Nanobody mutations on the helical face of a SLATT domain

The surface this nanobody covers is formed mainly by two helical stretches, and the short loop between them, in a SLATT domain-containing protein from Actinomycetota. It is a fairly polar face, with amide and acidic side chains set among alanines and leucines. All the structures and outcomes here are computed predictions, and none comes from an experiment.

The target sequence: MSLIPAGLPESHQSIAAEADRIHESALWSAQGQFEQAKLWRLINLFLGVPAAALAAISGGTALGGDLGIWPGVLALISAALTATLTTVNASRRMTQAQASANAYLQLQTAARQFLTIDLADLTREDARDALRNLTNSRDELNKTSDPPGRLAYKKSKKNISGGGQNYSADGDE

The starting nanobody: QVQLQESGGGLVQAGGSLRLSCAVSGITVDLLITYWYRQAPGKQRELVAIIYLFGYITYADSAKGRFTISRDNTKNTVYLQMDNLKPEDTAVYYCNAIYAPDQYWGQGTQVTVSS

A model of the two together, with the target as the first chain:
Amino acid sequence: MSLIPAGLPESHQSIAAEADRIHESALWSAQGQFEQAKLWRLINLFLGVPAAALAAISGGTALGGDLGIWPGVLALISAALTATLTTVNASRRMTQAQASANAYLQLQTAARQFLTIDLADLTREDARDALRNLTNSRDELNKTSDPPGRLAYKKSKKNISGGGQNYSADGDE
Amino acid sequence: QVQLQESGGGLVQAGGSLRLSCAVSGITVDLLITYWYRQAPGKQRELVAIIYLFGYITYADSAKGRFTISRDNTKNTVYLQMDNLKPEDTAVYYCNAIYAPDQYWGQGTQVTVSS
Repeated sequence: MSLIPAGLPESHQSIAAEADRIHESALWSAQGQFEQAKLWRLINLFLGVPAAALAAISGGTALGGDLGIWPGVLALISAALTATLTTVNASRRMTQAQASANAYLQLQTAARQFLTIDLADLTREDARDALRNLTNSRDELNKTSDPPGRLAYKKSKKNISGGGQNYSADGDE
Repeated sequence: QVQLQESGGGLVQAGGSLRLSCAVSGITVDLLITYWYRQAPGKQRELVAIIYLFGYITYADSAKGRFTISRDNTKNTVYLQMDNLKPEDTAVYYCNAIYAPDQYWGQGTQVTVSS
């Protein structure tokens, strides 16, 4: 829920509120990237396992005789699945989504450490500078972590446009 | 798995310089948000500097203009260059890093500044 310390001076309360929003936003972005990684893992499995199975069946039927065209048909289907898997590069996209998710979790944890440990020990000016750097880090992650093309999970944009504020928005919590 | 090892502390005259090192094993430093804290005897730990994922840097007021945090990805090390040292900088300096969900701390290195 909220990580804002009790008894915080008023000079720090707005800074704490913004950092808590970054904490929540980073968590939502990490969840989106993990879901994207799961999607690419499933795509990799559903193309790769059938491709391997069809290649094995094609080889077995070819060794067993020359009855019809079935070994060749199965081999062509396997090759098409493999080519599709290679072309969409699902393994690379899965790895990139996992790396992005981990980076958002690092940001989420840094915002937590700021709120629970550092904020009380910082002057207002230093706390604002740290908040700016958290914000800058989030913005860089958003630029470099966008999925290729549009994905089914655009929940963060929907939450923003729906409320005008993305703070503690109704979601899959 | 992730381990932090500080080095470079010691005794130095006021006005002098030291460079502290935080060698990281188990992960590359560009995946970490890394902090330097210090704690003088009988005082609470205080933040000195932060380096974020994309190289954004925050300094505490006590460090601004005198200390510089940096990292070297080829040596997998985070540095704290401390210039124009004062006796009030005398403390144990700790390296701290976040790799979610965990935090990691080094053992600390003593810096003593004589007048």

In the starting model, CDR1 and CDR3 lie against the first helical stretch, around the target's Gln106 and Gln113. CDR2 follows the second, from Asp129 to Leu141, and framework residues meet the target's Asp118, Leu122 and Asp126 in between. Each mutant is made from the current lead and compared with it, beginning with this starting design.

The first mutant combines Y35L and T58S, and predicted affinity decreases. In the lead, the binder's Tyr35 rests against target Gln113, while its Thr58 hydrogen bonds to target Asp129 and Asn133 and touches Ala130. Leucine gives up the flat ring, and serine keeps the hydroxyl but loses a methyl group. The mutant cannot be placed reliably on the target, so its new contacts are unknown, and neither mutation is kept.

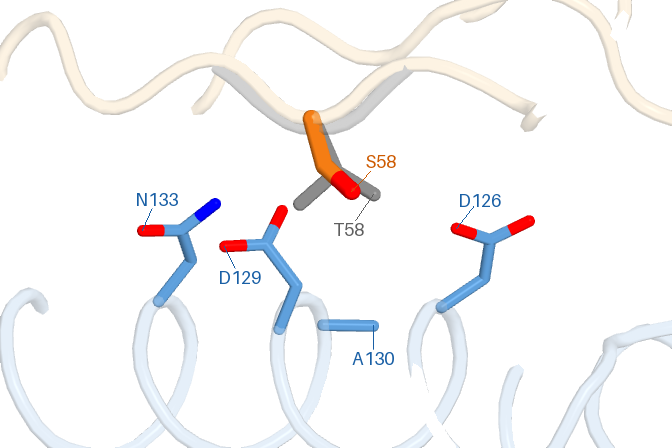
T58S laid onto the lead's pose, with the old side chain gray, the new one orange, and target Asp126, Asp129, Ala130 and Asn133 blue. In every panel, a dashed line is a polar contact in that particular model; a bond that most other predictions lack is treated as absent in the text.

With Y56L, I57A and I98L together, predicted affinity also decreases. The binder's Tyr56 lies along target Asn133, Asn136 and Glu140 and hydrogen bonds to that glutamate, which a leucine side chain cannot do. Its Ile57 bonds to target Asn133 through the backbone, and its Ile98 covers target Thr109, Ala110 and Gln113. No dependable pose emerges to show which change matters, and the lead stands.

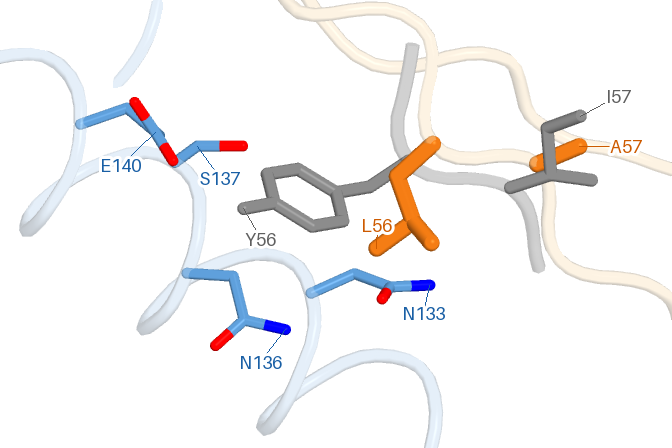
Y56L and I57A overlaid on the lead's pose, beside target Asn133, Asn136, Ser137 and Glu140.

Pairing I33N with Y35V decreases predicted affinity. The binder's Ile33 and Tyr35 sit against target Gln106 and Gln113, respectively. Asparagine makes the first position polar and valine shortens the second, so both glutamines may lose some nonpolar cover. That is only an inference, because the mutant's placement is uncertain.

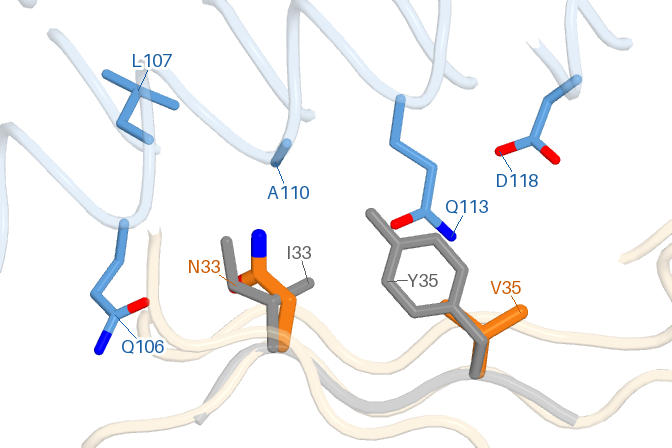
I33N and Y35V superimposed on the lead's pose, near target Gln106, Ala110 and Gln113.

Next come I33V and I98F, and predicted affinity decreases. Valine trims a methyl group from the side chain touching target Gln106, while phenylalanine puts a rigid ring where the binder's Ile98 fits against target Thr109, Ala110 and Gln113. A gap at one site or crowding at the other is plausible, but there is no trustworthy pose to decide between them.

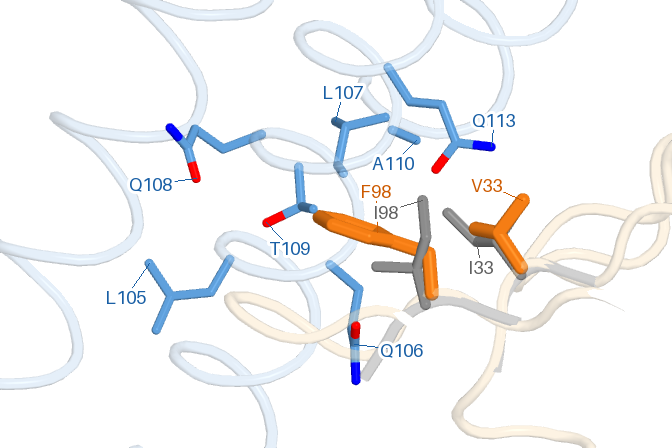
I98F and I33V laid onto the lead's pose, facing target Gln106, Thr109, Ala110 and Gln113.

The CDR2 mutant F54Y, Y56L and I57L shows a decrease in predicted affinity. The binder's Phe54 contacts target Ser137, Glu140 and Leu141, and tyrosine adds a hydroxyl that would need water or a bonding partner there. Leucine at 56 again removes the side-chain bond to target Glu140, whereas leucine at 57 could in principle keep the backbone bond to Asn133. The modelled complex is too uncertain to check these ideas.

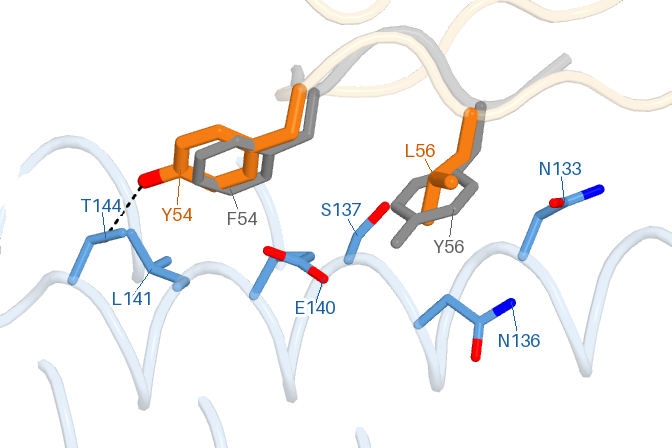
F54Y and Y56L with target Asn133, Asn136, Ser137, Glu140 and Leu141.

Y56L on its own decreases predicted affinity. Leucine has neither the broad ring that lies over target Asn133 and Asn136 nor the hydroxyl that reaches Glu140, and the mutant finds no convincing pose. A purely aliphatic side chain seems a poor match for this polar patch. The mutation may account for the two earlier losses that included it, although that does not clear its companions.

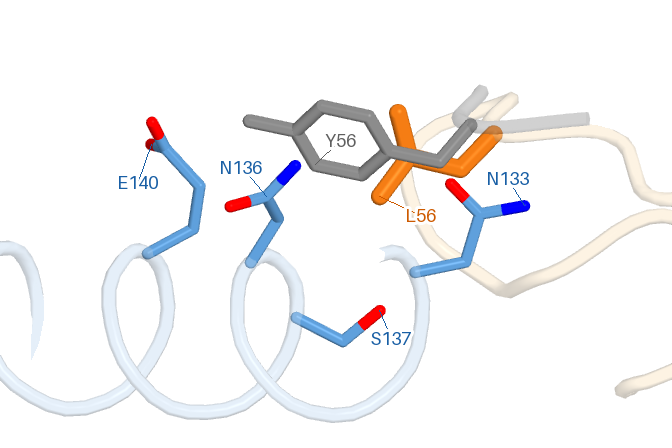
Y56L beside target Asn133, Asn136, Ser137 and Glu140.

Predicted affinity likewise decreases with Y35L alone. The lead's tyrosine offers target Gln113 a flat aromatic surface, a common partner for an amide group. Where the leucine ends up is unresolved, but hydrophobicity alone appears insufficient here, which also fits the loss in the mutant carrying valine at this position.

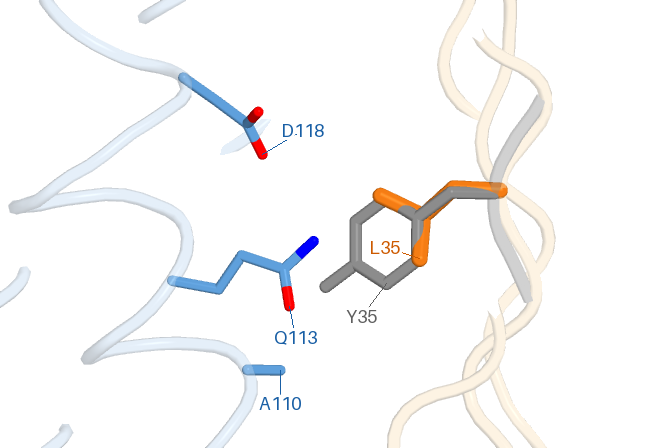
Y35L overlaid on the lead's pose, with target Ala110, Gln113 and Asp118.

The single mutation N96Q decreases predicted affinity. The binder's Asn96 hydrogen bonds to target Gln113, as do its Tyr37 and Gln103. Glutamine carries the same amide one methylene farther out, and it may overshoot in so closely arranged a group. Without a reliable pose this remains a guess, and the starting design is still the current lead.

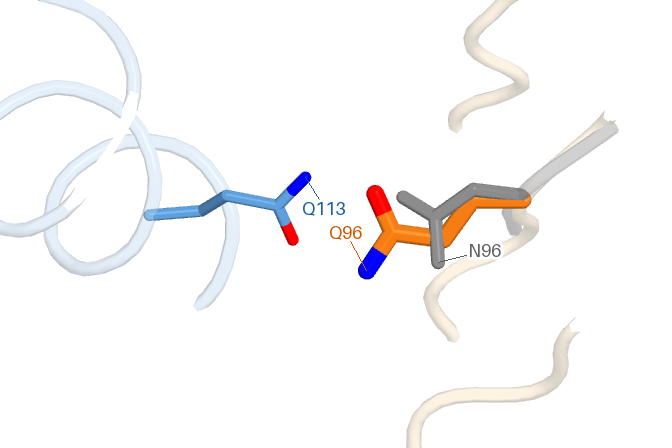
N96Q superimposed on the lead's pose, next to target Gln113.

With Y99N, in CDR3, predicted affinity increases. The binder's Tyr99 simply leans on target Gln106, whereas Asn99 hydrogen bonds to it. Amides can both donate and accept, so a small polar partner probably suits this glutamine better than the bulky ring does. Elsewhere, the binder's Leu53 picks up a contact with target Leu141. This mutant becomes the current lead.

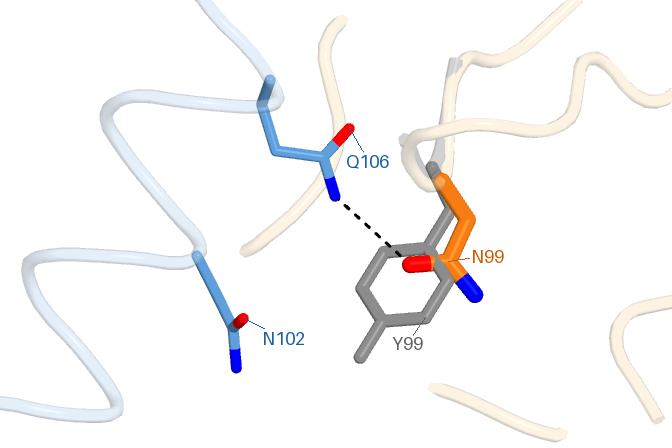
Y99N with target Asn102 and Gln106.

Adding F54E and A100P brings a large decrease in predicted affinity. The lead's Phe54 rests on target Glu140 and Leu141, so glutamate would replace nonpolar contact with a negative charge beside another. Its Ala100 touches target Leu105 and Gln106, and proline could force a different backbone shape there. Either might explain why the mutant has no well-defined pose, and both are dropped.

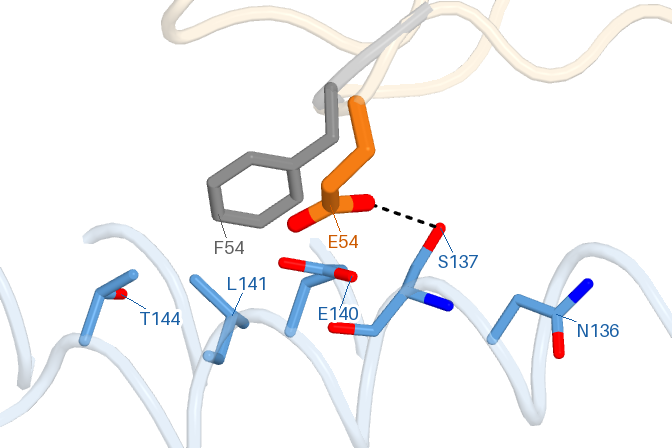
F54E among target Asn136, Ser137, Glu140, Leu141 and Thr144.

For I33R, Y35W and I98S, predicted affinity decreases sharply. In the current lead, Ile33 only grazes target Gln106, Leu107 and Ala110, and Tyr35 still meets target Gln113. The binder's Ile98 covers target Thr109 and Ala110 while its backbone bonds to Gln106. Arginine and tryptophan may be too large for this face, and serine removes most of the nonpolar cover at 98. The mutant cannot be positioned with confidence, so these effects stay entangled.

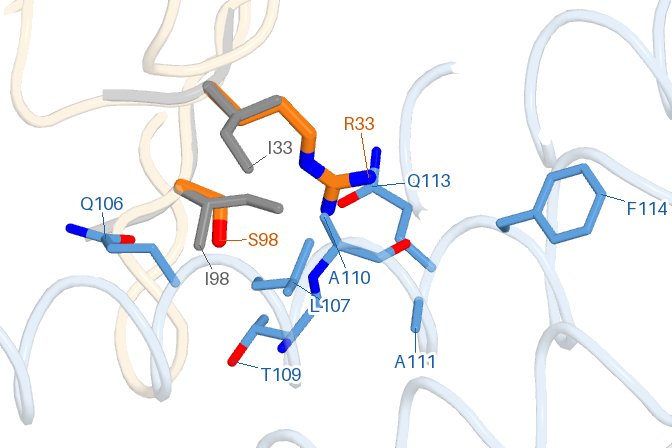
I33R and I98S laid onto the lead's pose, against target Gln106, Leu107, Thr109, Ala110 and Gln113.

L31D, Y52F and P101Q, one in each CDR, together increase predicted affinity. The binder's Asp31 keeps the backbone bond that leucine made to target Gln106. Its Phe52 sits on target Asn133 and Leu134 as tyrosine did, suggesting that the hydroxyl is dispensable. Its Gln101 brushes target Asn102, where proline had no steady contact.

The neighbours adjust too: binder Ala100 gains target Asn102, and binder Leu53 trades target Ala103 and Leu141 for Gln106. Removing the proline may let CDR3 settle differently, but the contacts single out no one cause. All three mutations pass into the current lead.

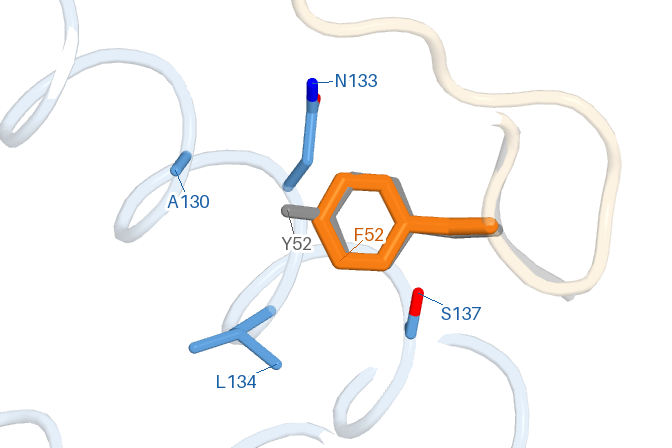
Y52F with target Ala130, Asn133, Leu134 and Ser137.

T58N alone produces a large decrease in predicted affinity. The binder's Thr58 bonds to both Asp129 and Asn133 on the target while fitting against Ala130. Asparagine is polar too, but it has a different reach and no beta branch, and the mutant's pose is unresolved. The site probably favors a hydroxyl and a methyl together. The earlier loss with serine is compatible with that, though it came alongside the unfavorable Y35L.

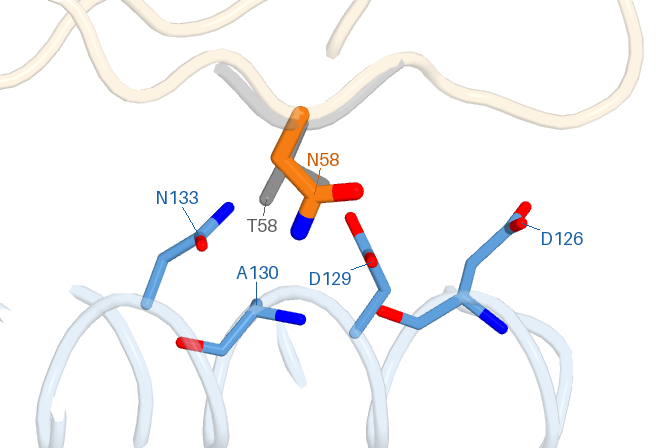
T58N overlaid on the lead's pose, near target Asp126, Asp129, Ala130 and Asn133.

When I33V is combined with I57L, predicted affinity decreases. The binder's Val33 still touches target Gln106, its Leu57 keeps the backbone bond to target Asn133, and its Phe54 even gains target Ser137. The contacts do not explain this loss, and both isoleucines stay.

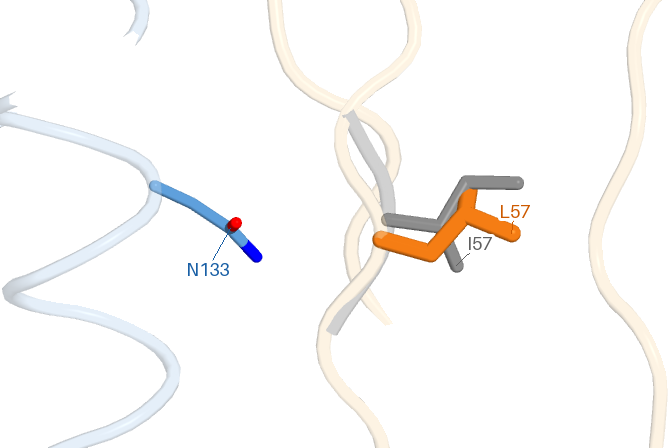
I57L beside target Asn133.

The combination L53R, F54I and Q101D decreases predicted affinity by a wide margin. In the lead, Leu53 contacts target Gln106, Phe54 covers target Glu140 and Leu141, and Gln101 just reaches target Asn102. The mutant introduces two charges and swaps a ring for a branched chain, and no credible pose results. Both mutants lacking an aromatic residue at 54 fare very poorly, but neither isolates that change.

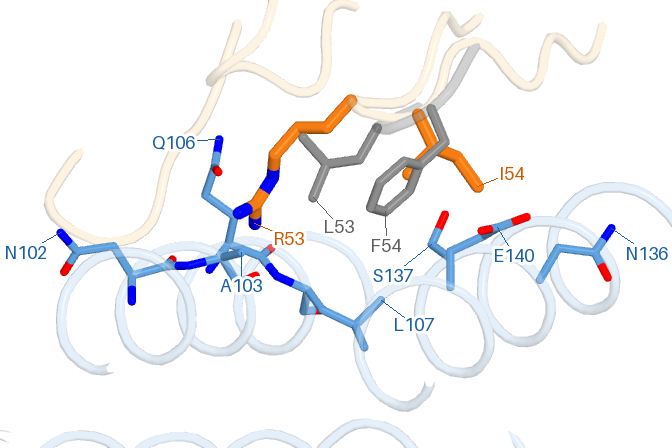
L53R and F54I superimposed on the lead's pose, with target Ala103, Gln106, Ser137 and Glu140.

With I98L and Q103N, predicted affinity increases. The binder's Leu98 keeps the contacts with target Thr109 and Ala110, and now lies against Gln106 in place of bonding to it through the backbone. Its Asn103 hydrogen bonds to target Gln113, which the lead's Gln103 scarcely touches, so the shorter amide may be better positioned.

Elsewhere, binder Ile33 gains a backbone bond to target Gln106, binder Phe52 adds target Ala130, and binder Leu53 moves from target Gln106 to Ser137. Both mutations are kept, and the credit cannot be divided. I98L also appeared in a losing mutant with Y56L, a reminder that a group's result need not apply to each member.

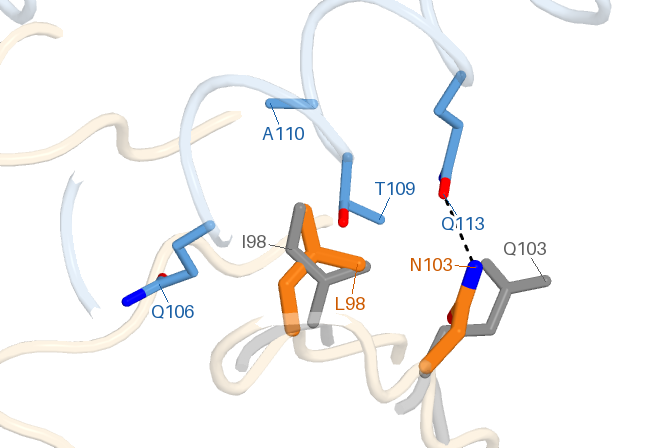
I98L and Q103N with target Gln106, Thr109, Ala110 and Gln113.

This mutant is the best design overall, carrying L31D, Y52F, I98L, Y99N, P101Q and Q103N. Its predicted affinity is far higher than that of the starting design, and confidence in its modelled interface is moderate.

The final sequence: QVQLQESGGGLVQAGGSLRLSCAVSGITVDDLITYWYRQAPGKQRELVAIIFLFGYITYADSAKGRFTISRDNTKNTVYLQMDNLKPEDTAVYYCNALNAQDNYWGQGTQVTVSS

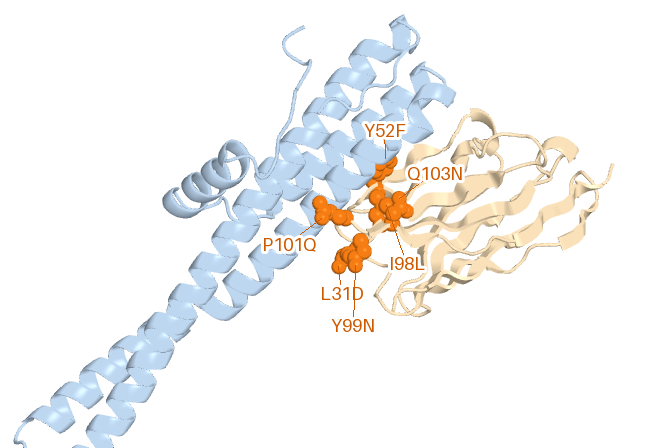
The whole final complex, with the target pale blue, the binder pale orange and the side chains that differ from the start as orange spheres.

On the first helical stretch, the predictions favor a binder that surrounds target Gln106 and Gln113 with hydrogen bonds and close packing. Gln113 takes bonds from the binder's Tyr37, Asn96 and Asn103, with its Tyr35 alongside, while Gln106 bonds to the backbone at binder positions 31 and 33. A medium aliphatic residue at 98 covers target Thr109 and Ala110. Asparagine is favored over tyrosine at binder position 99, although its bond to target Gln106 is not seen in the final model.

On the second stretch, they favor the binder's Thr58 between target Asp129 and Asn133, its Tyr56 reaching target Glu140, and, less certainly, aromatic rings at 52 and 54. The framework's Leu47 on target Leu122 and its Lys64 salt bridge to target Asp126 complete the interface, though neither is varied. The clearest things to avoid are leucine at binder positions 35 or 56, glutamine at 96 and especially asparagine at 58. On the weaker evidence of combined mutations, the predictions also disfavor charges at 33, 53 or 54, proline at 100, and a much larger or smaller side chain at 98.